# Fitting a minibinder to a Vibrio GrpB family protein

Let's begin with the surface the binder covers. On this GrpB family protein from Vibrio, it spans helices, strands and loops, where hydrophobic and aromatic patches lie among charged side chains, many of them lysines.

Here is the target: MKLGLANHKVDVVKHDPAWRQEFVRCRSELALMTEIPLTQIEHIGSTAIMNMPAKPIIDMVLGIEHFPHVSPKLIDALKSVGFLRLKVEKQDEIVFAKFTDDSYQVKTHYLHITQYQGQLWRDWIQFRDRLNGSAELRSEYLTLKFSLVEQAEITIEKYTDAKAEFVKKTISI

And here is our starting minibinder, 79 residues long: MDVDDVSDEELERLSSSIRSRARRFLEENGLDSEEAYSAVLDVFLDDLFGFPRFRSSPTSEDFLEAARSYSPSAIEDLQ

The predicted pose of the binder on its target:
Amino acid sequence: MKLGLANHKVDVVKHDPAWRQEFVRCRSELALMTEIPLTQIEHIGSTAIMNMPAKPIIDMVLGIEHFPHVSPKLIDALKSVGFLRLKVEKQDEIVFAKFTDDSYQVKTHYLHITQYQGQLWRDWIQFRDRLNGSAELRSEYLTLKFSLVEQAEITIEKYTDAKAEFVKKTISI
Amino acid sequence: MDVDDVSDEELERLSSSIRSRARRFLEENGLDSEEAYSAVLDVFLDDLFGFPRFRSSPTSEDFLEAARSYSPSAIEDLQ
Repeated sequence: MKLGLANHKVDVVKHDPAWRQEFVRCRSELALMTEIPLTQIEHIGSTAIMNMPAKPIIDMVLGIEHFPHVSPKLIDALKSVGFLRLKVEKQDEIVFAKFTDDSYQVKTHYLHITQYQGQLWRDWIQFRDRLNGSAELRSEYLTLKFSLVEQAEITIEKYTDAKAEFVKKTISI
Repeated sequence: MDVDDVSDEELERLSSSIRSRARRFLEENGLDSEEAYSAVLDVFLDDLFGFPRFRSSPTSEDFLEAARSYSPSAIEDLQ
């Protein structure tokens, strides 16, 4: 299993079934140490979508009952299994990352903490599930990503607009 | 493009394009460090092949702020 990227290498790789296995292992470890139910920890992002090429970094969501309150006990439990809080400030999520070693140069997992069954939780799960339910949507998404990245003159804003429209369409119907 | 038919060569070409886009973004914003490059790649890849955002599209400044927030120096627990 190739998880994480070393030395600033950018590798989008073919889907690896071991990504799901690593999610399951990590979820069990998290649930044990945090006492958060398994059902409140989900695999999200491109590594959770069948056959989808992705950067080999596992995205996970952990739902809590009273977001944005993250107790010191929860923070300590996450640290004990290698998840460190990032300084990122976002309205609906708090982000932790796990790394290959204590140089902190290579991430292997992101853990996104948000309100359990809040809007962001539901959107992440629905996007994953819609793509897993439709080979056509998976092909459209991959084609869109290739077309956007290979258009040398496209701005970051335009590429994110096109992607956001695909995501919004996908979770609506 | 069928996800089942994508080749290693196509993925390498895509990865190369992403690296070029990240380097251009840094040049346009006057940044020239390995930490900034790594952070921008992480954010750019997360937006493209990681977890997509569902809200308004980020601006170049939003990408820069996020990149600084995802770098190794942005870990709260290191203090």

The structures are computed, and binding is judged by a prediction model's score, with nothing measured at the bench. Each variant is made from the best design so far and compared with it. Mutations carry forward only when I say so.

## F44L + D46N

F44L + D46N leaves predicted binding essentially unchanged. In the binder's second helix, leucine covers target Ile156 and Tyr159 as phenylalanine does, so the ring seems dispensable. Position 46 only grazes target Lys55 and Tyr110 either way.

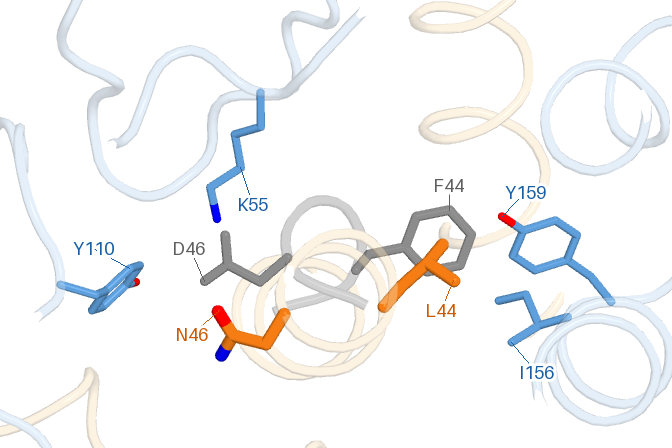
F44L and D46N near target Lys55, Tyr110, Ile156 and Tyr159, with old side chains gray, new ones orange and target residues blue. These views use one predicted model apiece and draw its polar contacts as dashes; the text goes by what most predictions agree on, which may be fewer bonds.

## L11Q + D42Y

L11Q + D42Y is predicted to destabilize the complex. Leu11, in the binder's first helix, normally rests on target Val12, Val13, Lys14 and Pro53, while binder Asp42 pairs with target Lys55 and Lys107. The variant cannot be placed reliably, and lost packing or lost charge could be responsible.

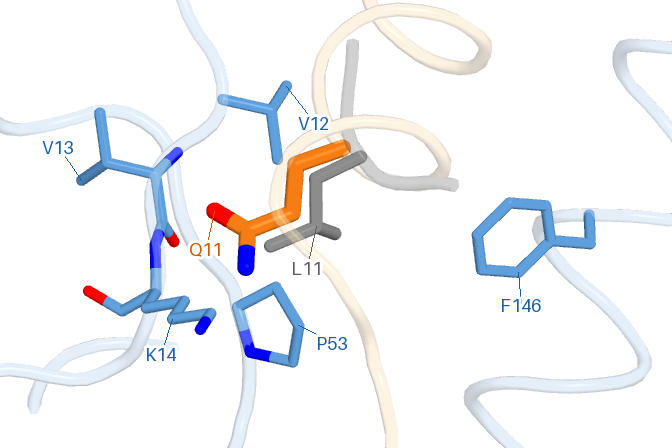
L11Q beside target Val12, Val13, Lys14 and Pro53.

## A74S + D77Y

A74S + D77Y scores about level. In the binder's tail, serine gives up alanine's backbone hydrogen bond to target Lys87, and tyrosine leans on target Leu84 just as aspartate does. The tail appears tolerant.

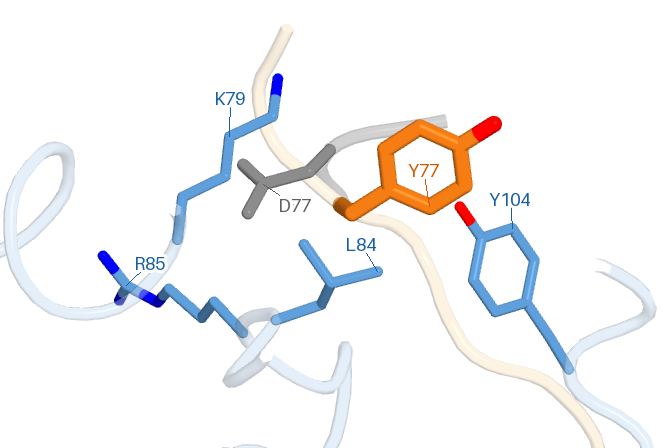
D77Y near target Leu84, Arg85 and Tyr104.

## L48K + F49N

With L48K + F49N, predicted binding is much weaker. The original residues, late in the binder's second helix, lie against target Val12, Lys145, Val149 and Tyr159. Polar replacements leave no trustworthy pose, probably because they strip away a hydrophobic anchor.

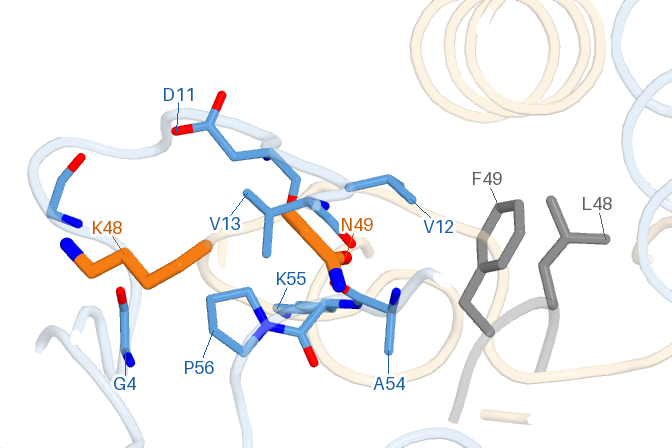
L48K and F49N laid onto the earlier pose, near target Val12, Ala54 and Lys55.

## S38E + S73G

S38E + S73G is predicted to stabilize the complex. Binder position 38 still only brushes target His8, but Gly73 makes a backbone hydrogen bond to target Lys87, perhaps helped by glycine's flexibility. Binder Pro52 and Phe54 also gain packing on target Trp124 and Leu120, respectively. We carry both mutations forward.

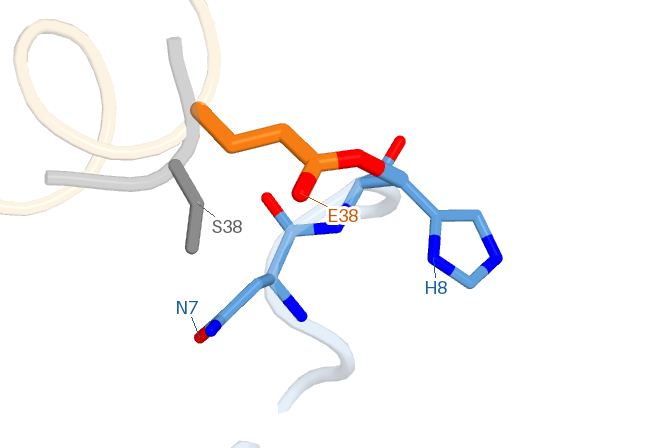
S38E beside target Asn7 and His8.

## D4E + E76R

D4E + E76R is expected to make little difference. Binder Glu4 preserves the hydrogen bond to target Asn51. Arg76 lets go of target Arg85 and Lys87, and binder Gly73 loses its new bond, so these tail contacts seem to matter little.

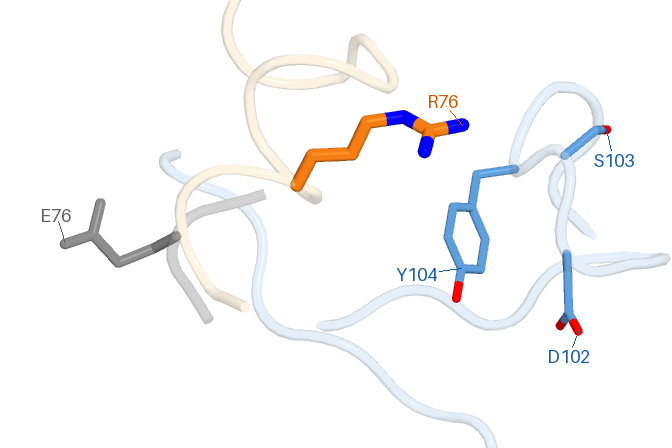
E76R with the old binder laid onto the new pose, near target Asp102, Ser103 and Tyr104.

## R21M + R55H

R21M + R55H comes out roughly even. In the binder's first helix, methionine trades hydrogen bonds to the target backbone at Val149, Gln151 and Ile154 for packing on Ile154 and Tyr159, possibly a fair exchange. Binder position 55 stays peripheral.

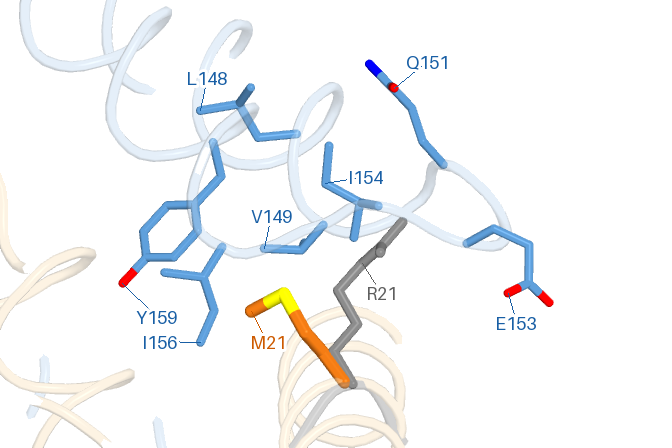
R21M near target Val149, Gln151, Ile154 and Tyr159.

## E38A + F51Y

For E38A + F51Y, predicted binding holds steady. Tyr51, in the binder's central loop, stays on target Asp59 and His112, leaves Tyr110 and hydrogen-bonds to Lys90. Binder Ala38 remains marginal, which hints that the glutamate contributes little.

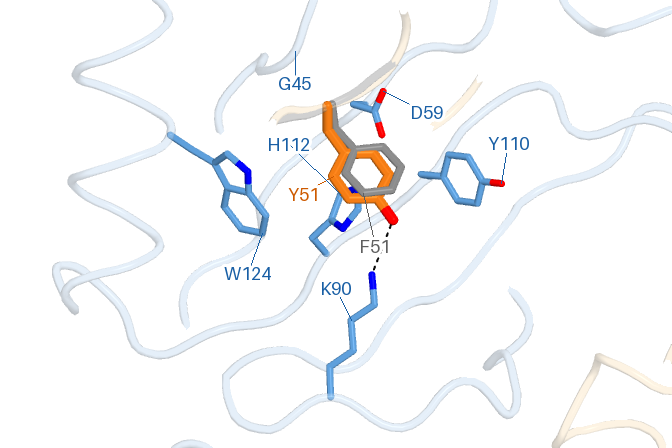
F51Y among target Asp59, Lys90, Tyr110 and His112.

## D2E + D8R

D2E + D8R is neutral by the score. Near the binder's N-terminus, the longer Glu2 reaches a hydrogen bond with target Ser139, while Arg8 forfeits the salt bridge to target Lys14. These may cancel, or both may be minor.

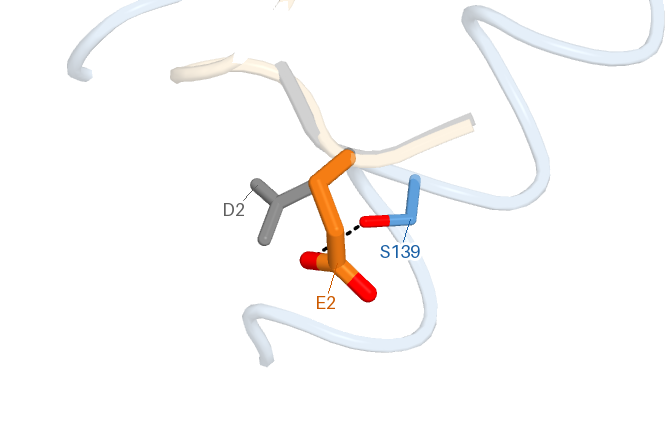
D2E beside target Ser139.

## V3P + A66E

V3P + A66E is superior by the score. Binder Pro3 sits against target Asn51, Arg138, Ser139 and Leu142, much as valine does. In the third helix, alanine has no lasting target contact, whereas Glu66 forms a salt bridge with target Lys90. That pairing plausibly helps, and we keep both mutations.

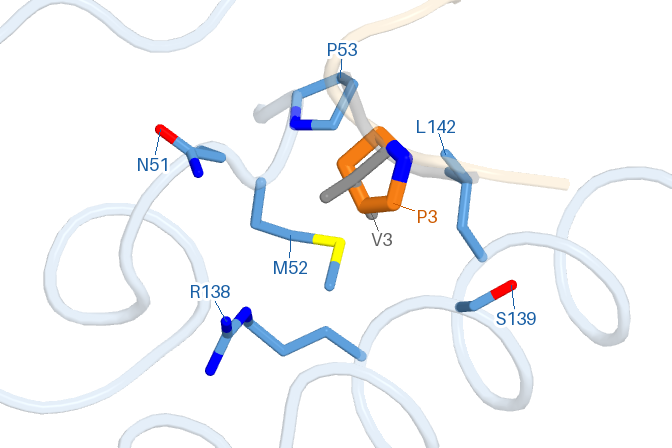
V3P near target Asn51, Arg138, Ser139 and Leu142.

## L11E + S57Q

L11E + S57Q is expected to hurt badly. Binder Glu11 hydrogen-bonds to the backbone of target Lys14 but loses leucine's packing on Lys14 and Pro53. Binder Gln57 retains its bond to target Asp161 and leaves Glu157. Both variants with a polar residue at 11 fare poorly, suggesting a hydrophobic site, though each includes a second mutation.

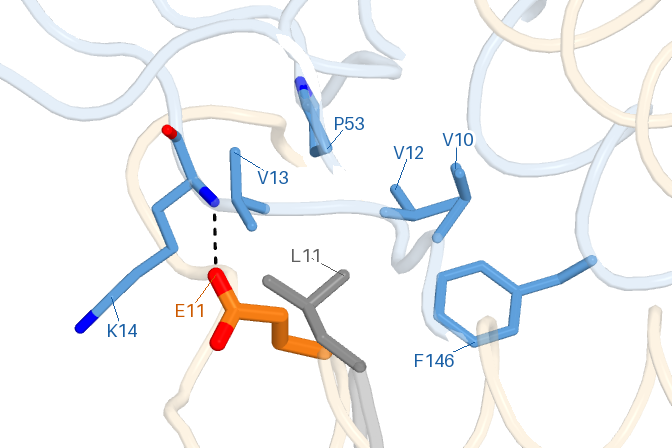
L11E near target Val12, Val13, Lys14 and Pro53.

## D46I + F63Y

Predicted binding is weaker with D46I + F63Y. By now, binder Asp46 makes a salt bridge to target Lys55 and a hydrogen bond to Tyr110, and isoleucine can make neither. Binder Tyr63 shifts from target Ile156 to Glu157 and Thr160. Those lost polar contacts may matter, although the earlier asparagine variant, made when Asp46 was scarcely engaged, is neutral.

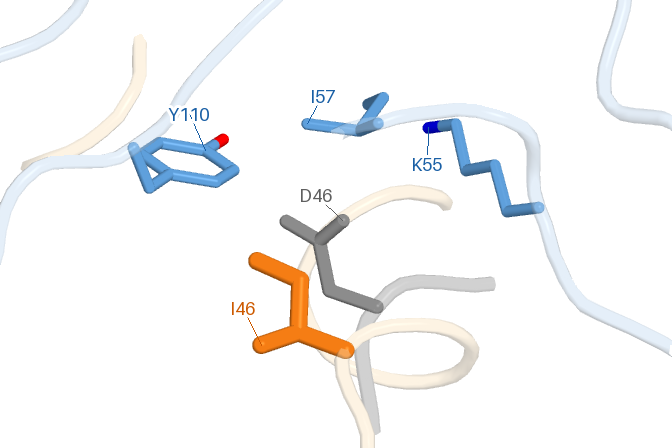
D46I near target Lys55, Ile57 and Tyr110.

## R21E + R24Y

R21E + R24Y is inferior by the score. The binder's two arginines hydrogen-bond to the target backbone at Gln151, Ala152 and Ile154, and the replacements make almost no contact. Glutamate likely suits this loop poorly, since it can neither donate to carbonyls nor pack like methionine.

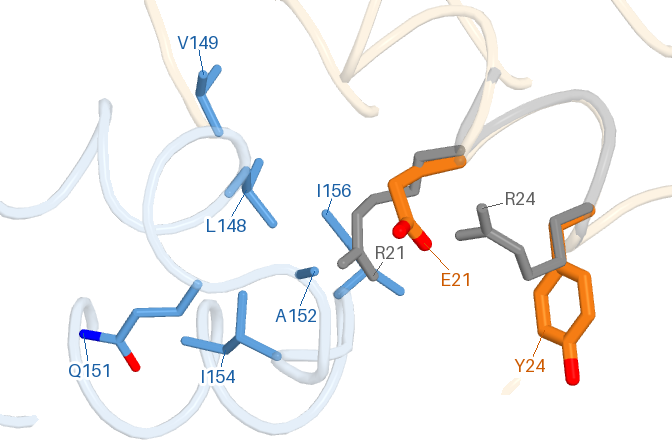
R21E and R24Y near target Gln151, Ala152 and Ile154.

## R24A + L48E

R24A + L48E is expected to hurt. Binder Ala24 drops the bond to target Ala152, and the pose moves. Binder Glu48 abandons target Val149 and Tyr159, pairing with Lys90 but landing near the like-charged Glu93. With the earlier lysine variant, this suggests that position 48 suits neither charge.

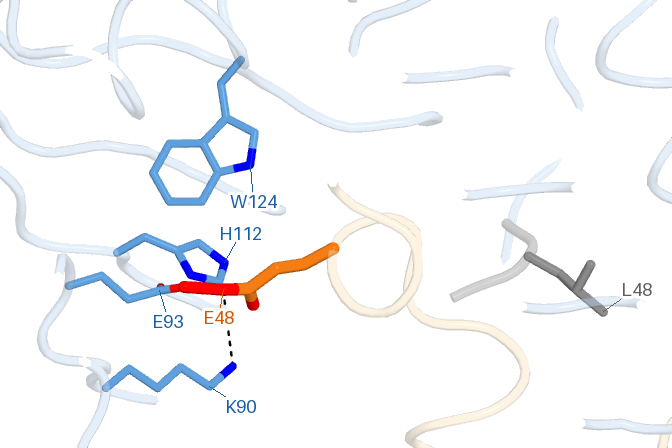
L48E with the old binder laid onto the new pose, near target Lys90, Glu93 and His112.

## P3V + Y70I

P3V + Y70I has no clear predicted effect. Binder Val3 returns to its former contacts. Ile70, in the third helix, keeps target Leu86 but loses Val88 and Tyr110. Proline looks optional, which points indirectly to Glu66 for the earlier gain.

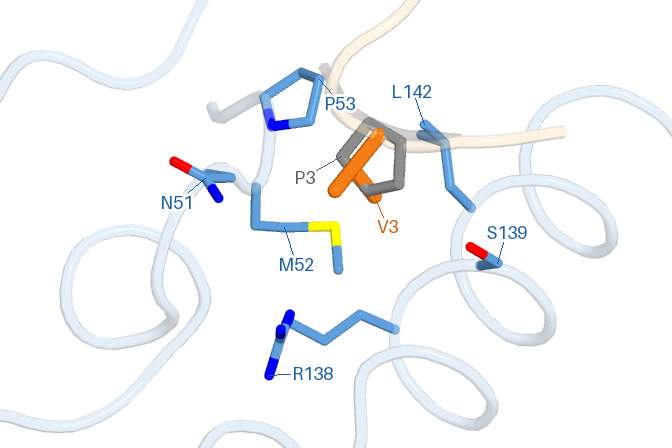
P3V near target Asn51, Met52, Arg138 and Leu142.

## F25V + F49Y

F25V + F49Y is predicted to destabilize the complex severely. Binder Val25 still reaches target Ile156. Phe49, however, nestles among target Val12, Ala54, Lys55 and Lys145, and tyrosine loses all of this as the binder shifts. I infer that the site has no place for a hydroxyl, though the smaller Val25 may contribute.

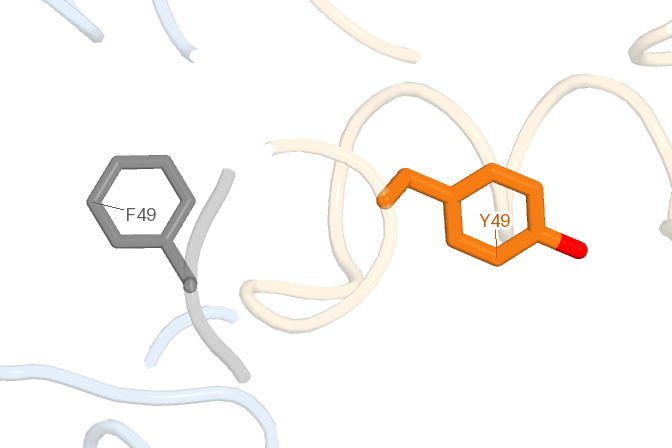
F49Y with the old binder laid onto the new pose, and no target residue close enough to draw.

## R21Q + S60D

Predicted binding is stronger with R21Q + S60D. Binder Gln21 hydrogen-bonds to the target backbone at Val149 and Gln151, where arginine uses Gln151 and Ile154. Asp60, in the third helix, only skims target Ile156. These small changes don't clearly explain the gain. Both mutations go forward.

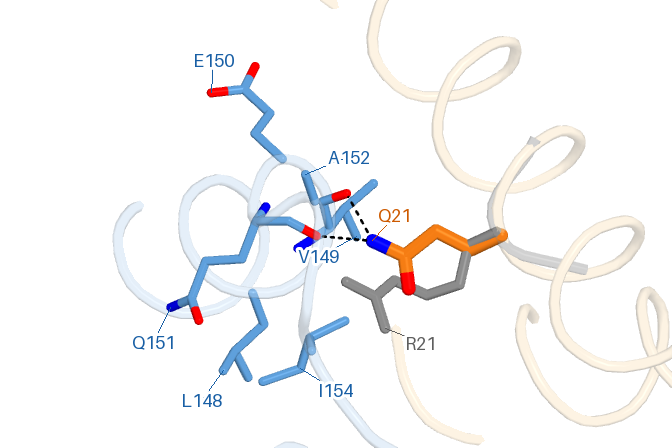
R21Q near target Val149, Gln151 and Ile154.

## R19E + S20R

R19E + S20R is far inferior by the score. Binder Arg19 pairs with target Asp11; glutamate breaks that bridge and rests on Val10 instead. Binder Ser15 also loses Asp11, while position 20 stays off the interface. Reversing the charge beside an aspartate is the likely cause.

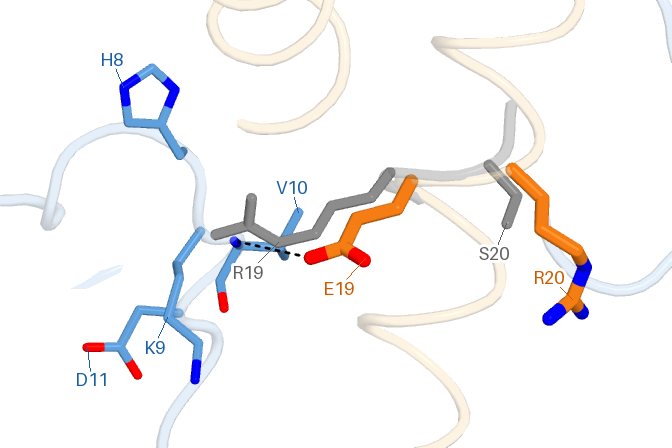
R19E and S20R near target Val10 and Asp11.

## What this target wants

The best design overall combines V3P + R21Q + S38E + S60D + A66E + S73G. It is far superior to the start by the score, with a confidently modelled interface.

Here is its sequence: MDPDDVSDEELERLSSSIRSQARRFLEENGLDSEEAYEAVLDVFLDDLFGFPRFRSSPTDEDFLEEARSYSPGAIEDLQ

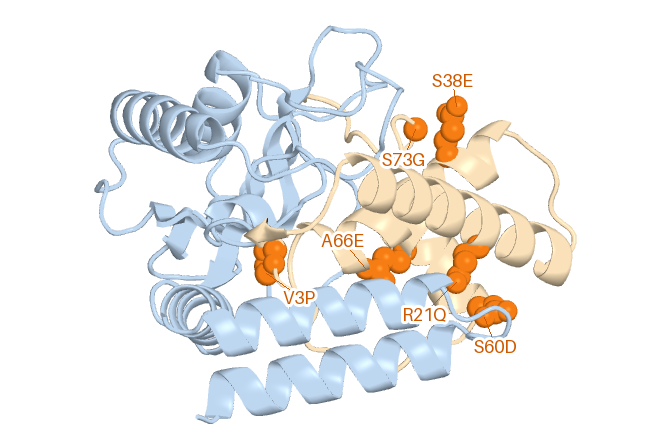
The final complex, with the target pale blue, the binder pale orange and side chains that differ from the start as orange spheres.

Every mutation comes with a partner, so these lessons are inferences. The predictions favor hydrophobic anchors on the binder: Leu11 against target Val13 and Pro53, Leu48 against target Val149 and Tyr159, and Phe49 between target Val12 and Lys145.

Around those anchors, they favor complementary charges: binder Arg19 for target Asp11, binder Asp42 and Asp46 for target Lys55, and binder Glu66 for target Lys90. At binder position 21, glutamine's hydrogen bonds suit the target backbone, and methionine is tolerated. The binder's N-terminus and tail appear forgiving.

What the predictions advise against is a polar or charged side chain at binder positions 11, 48 or 49, even tyrosine at 49, an acid at 19 or 21, and a hydrophobic replacement for the aspartates facing target Lys55.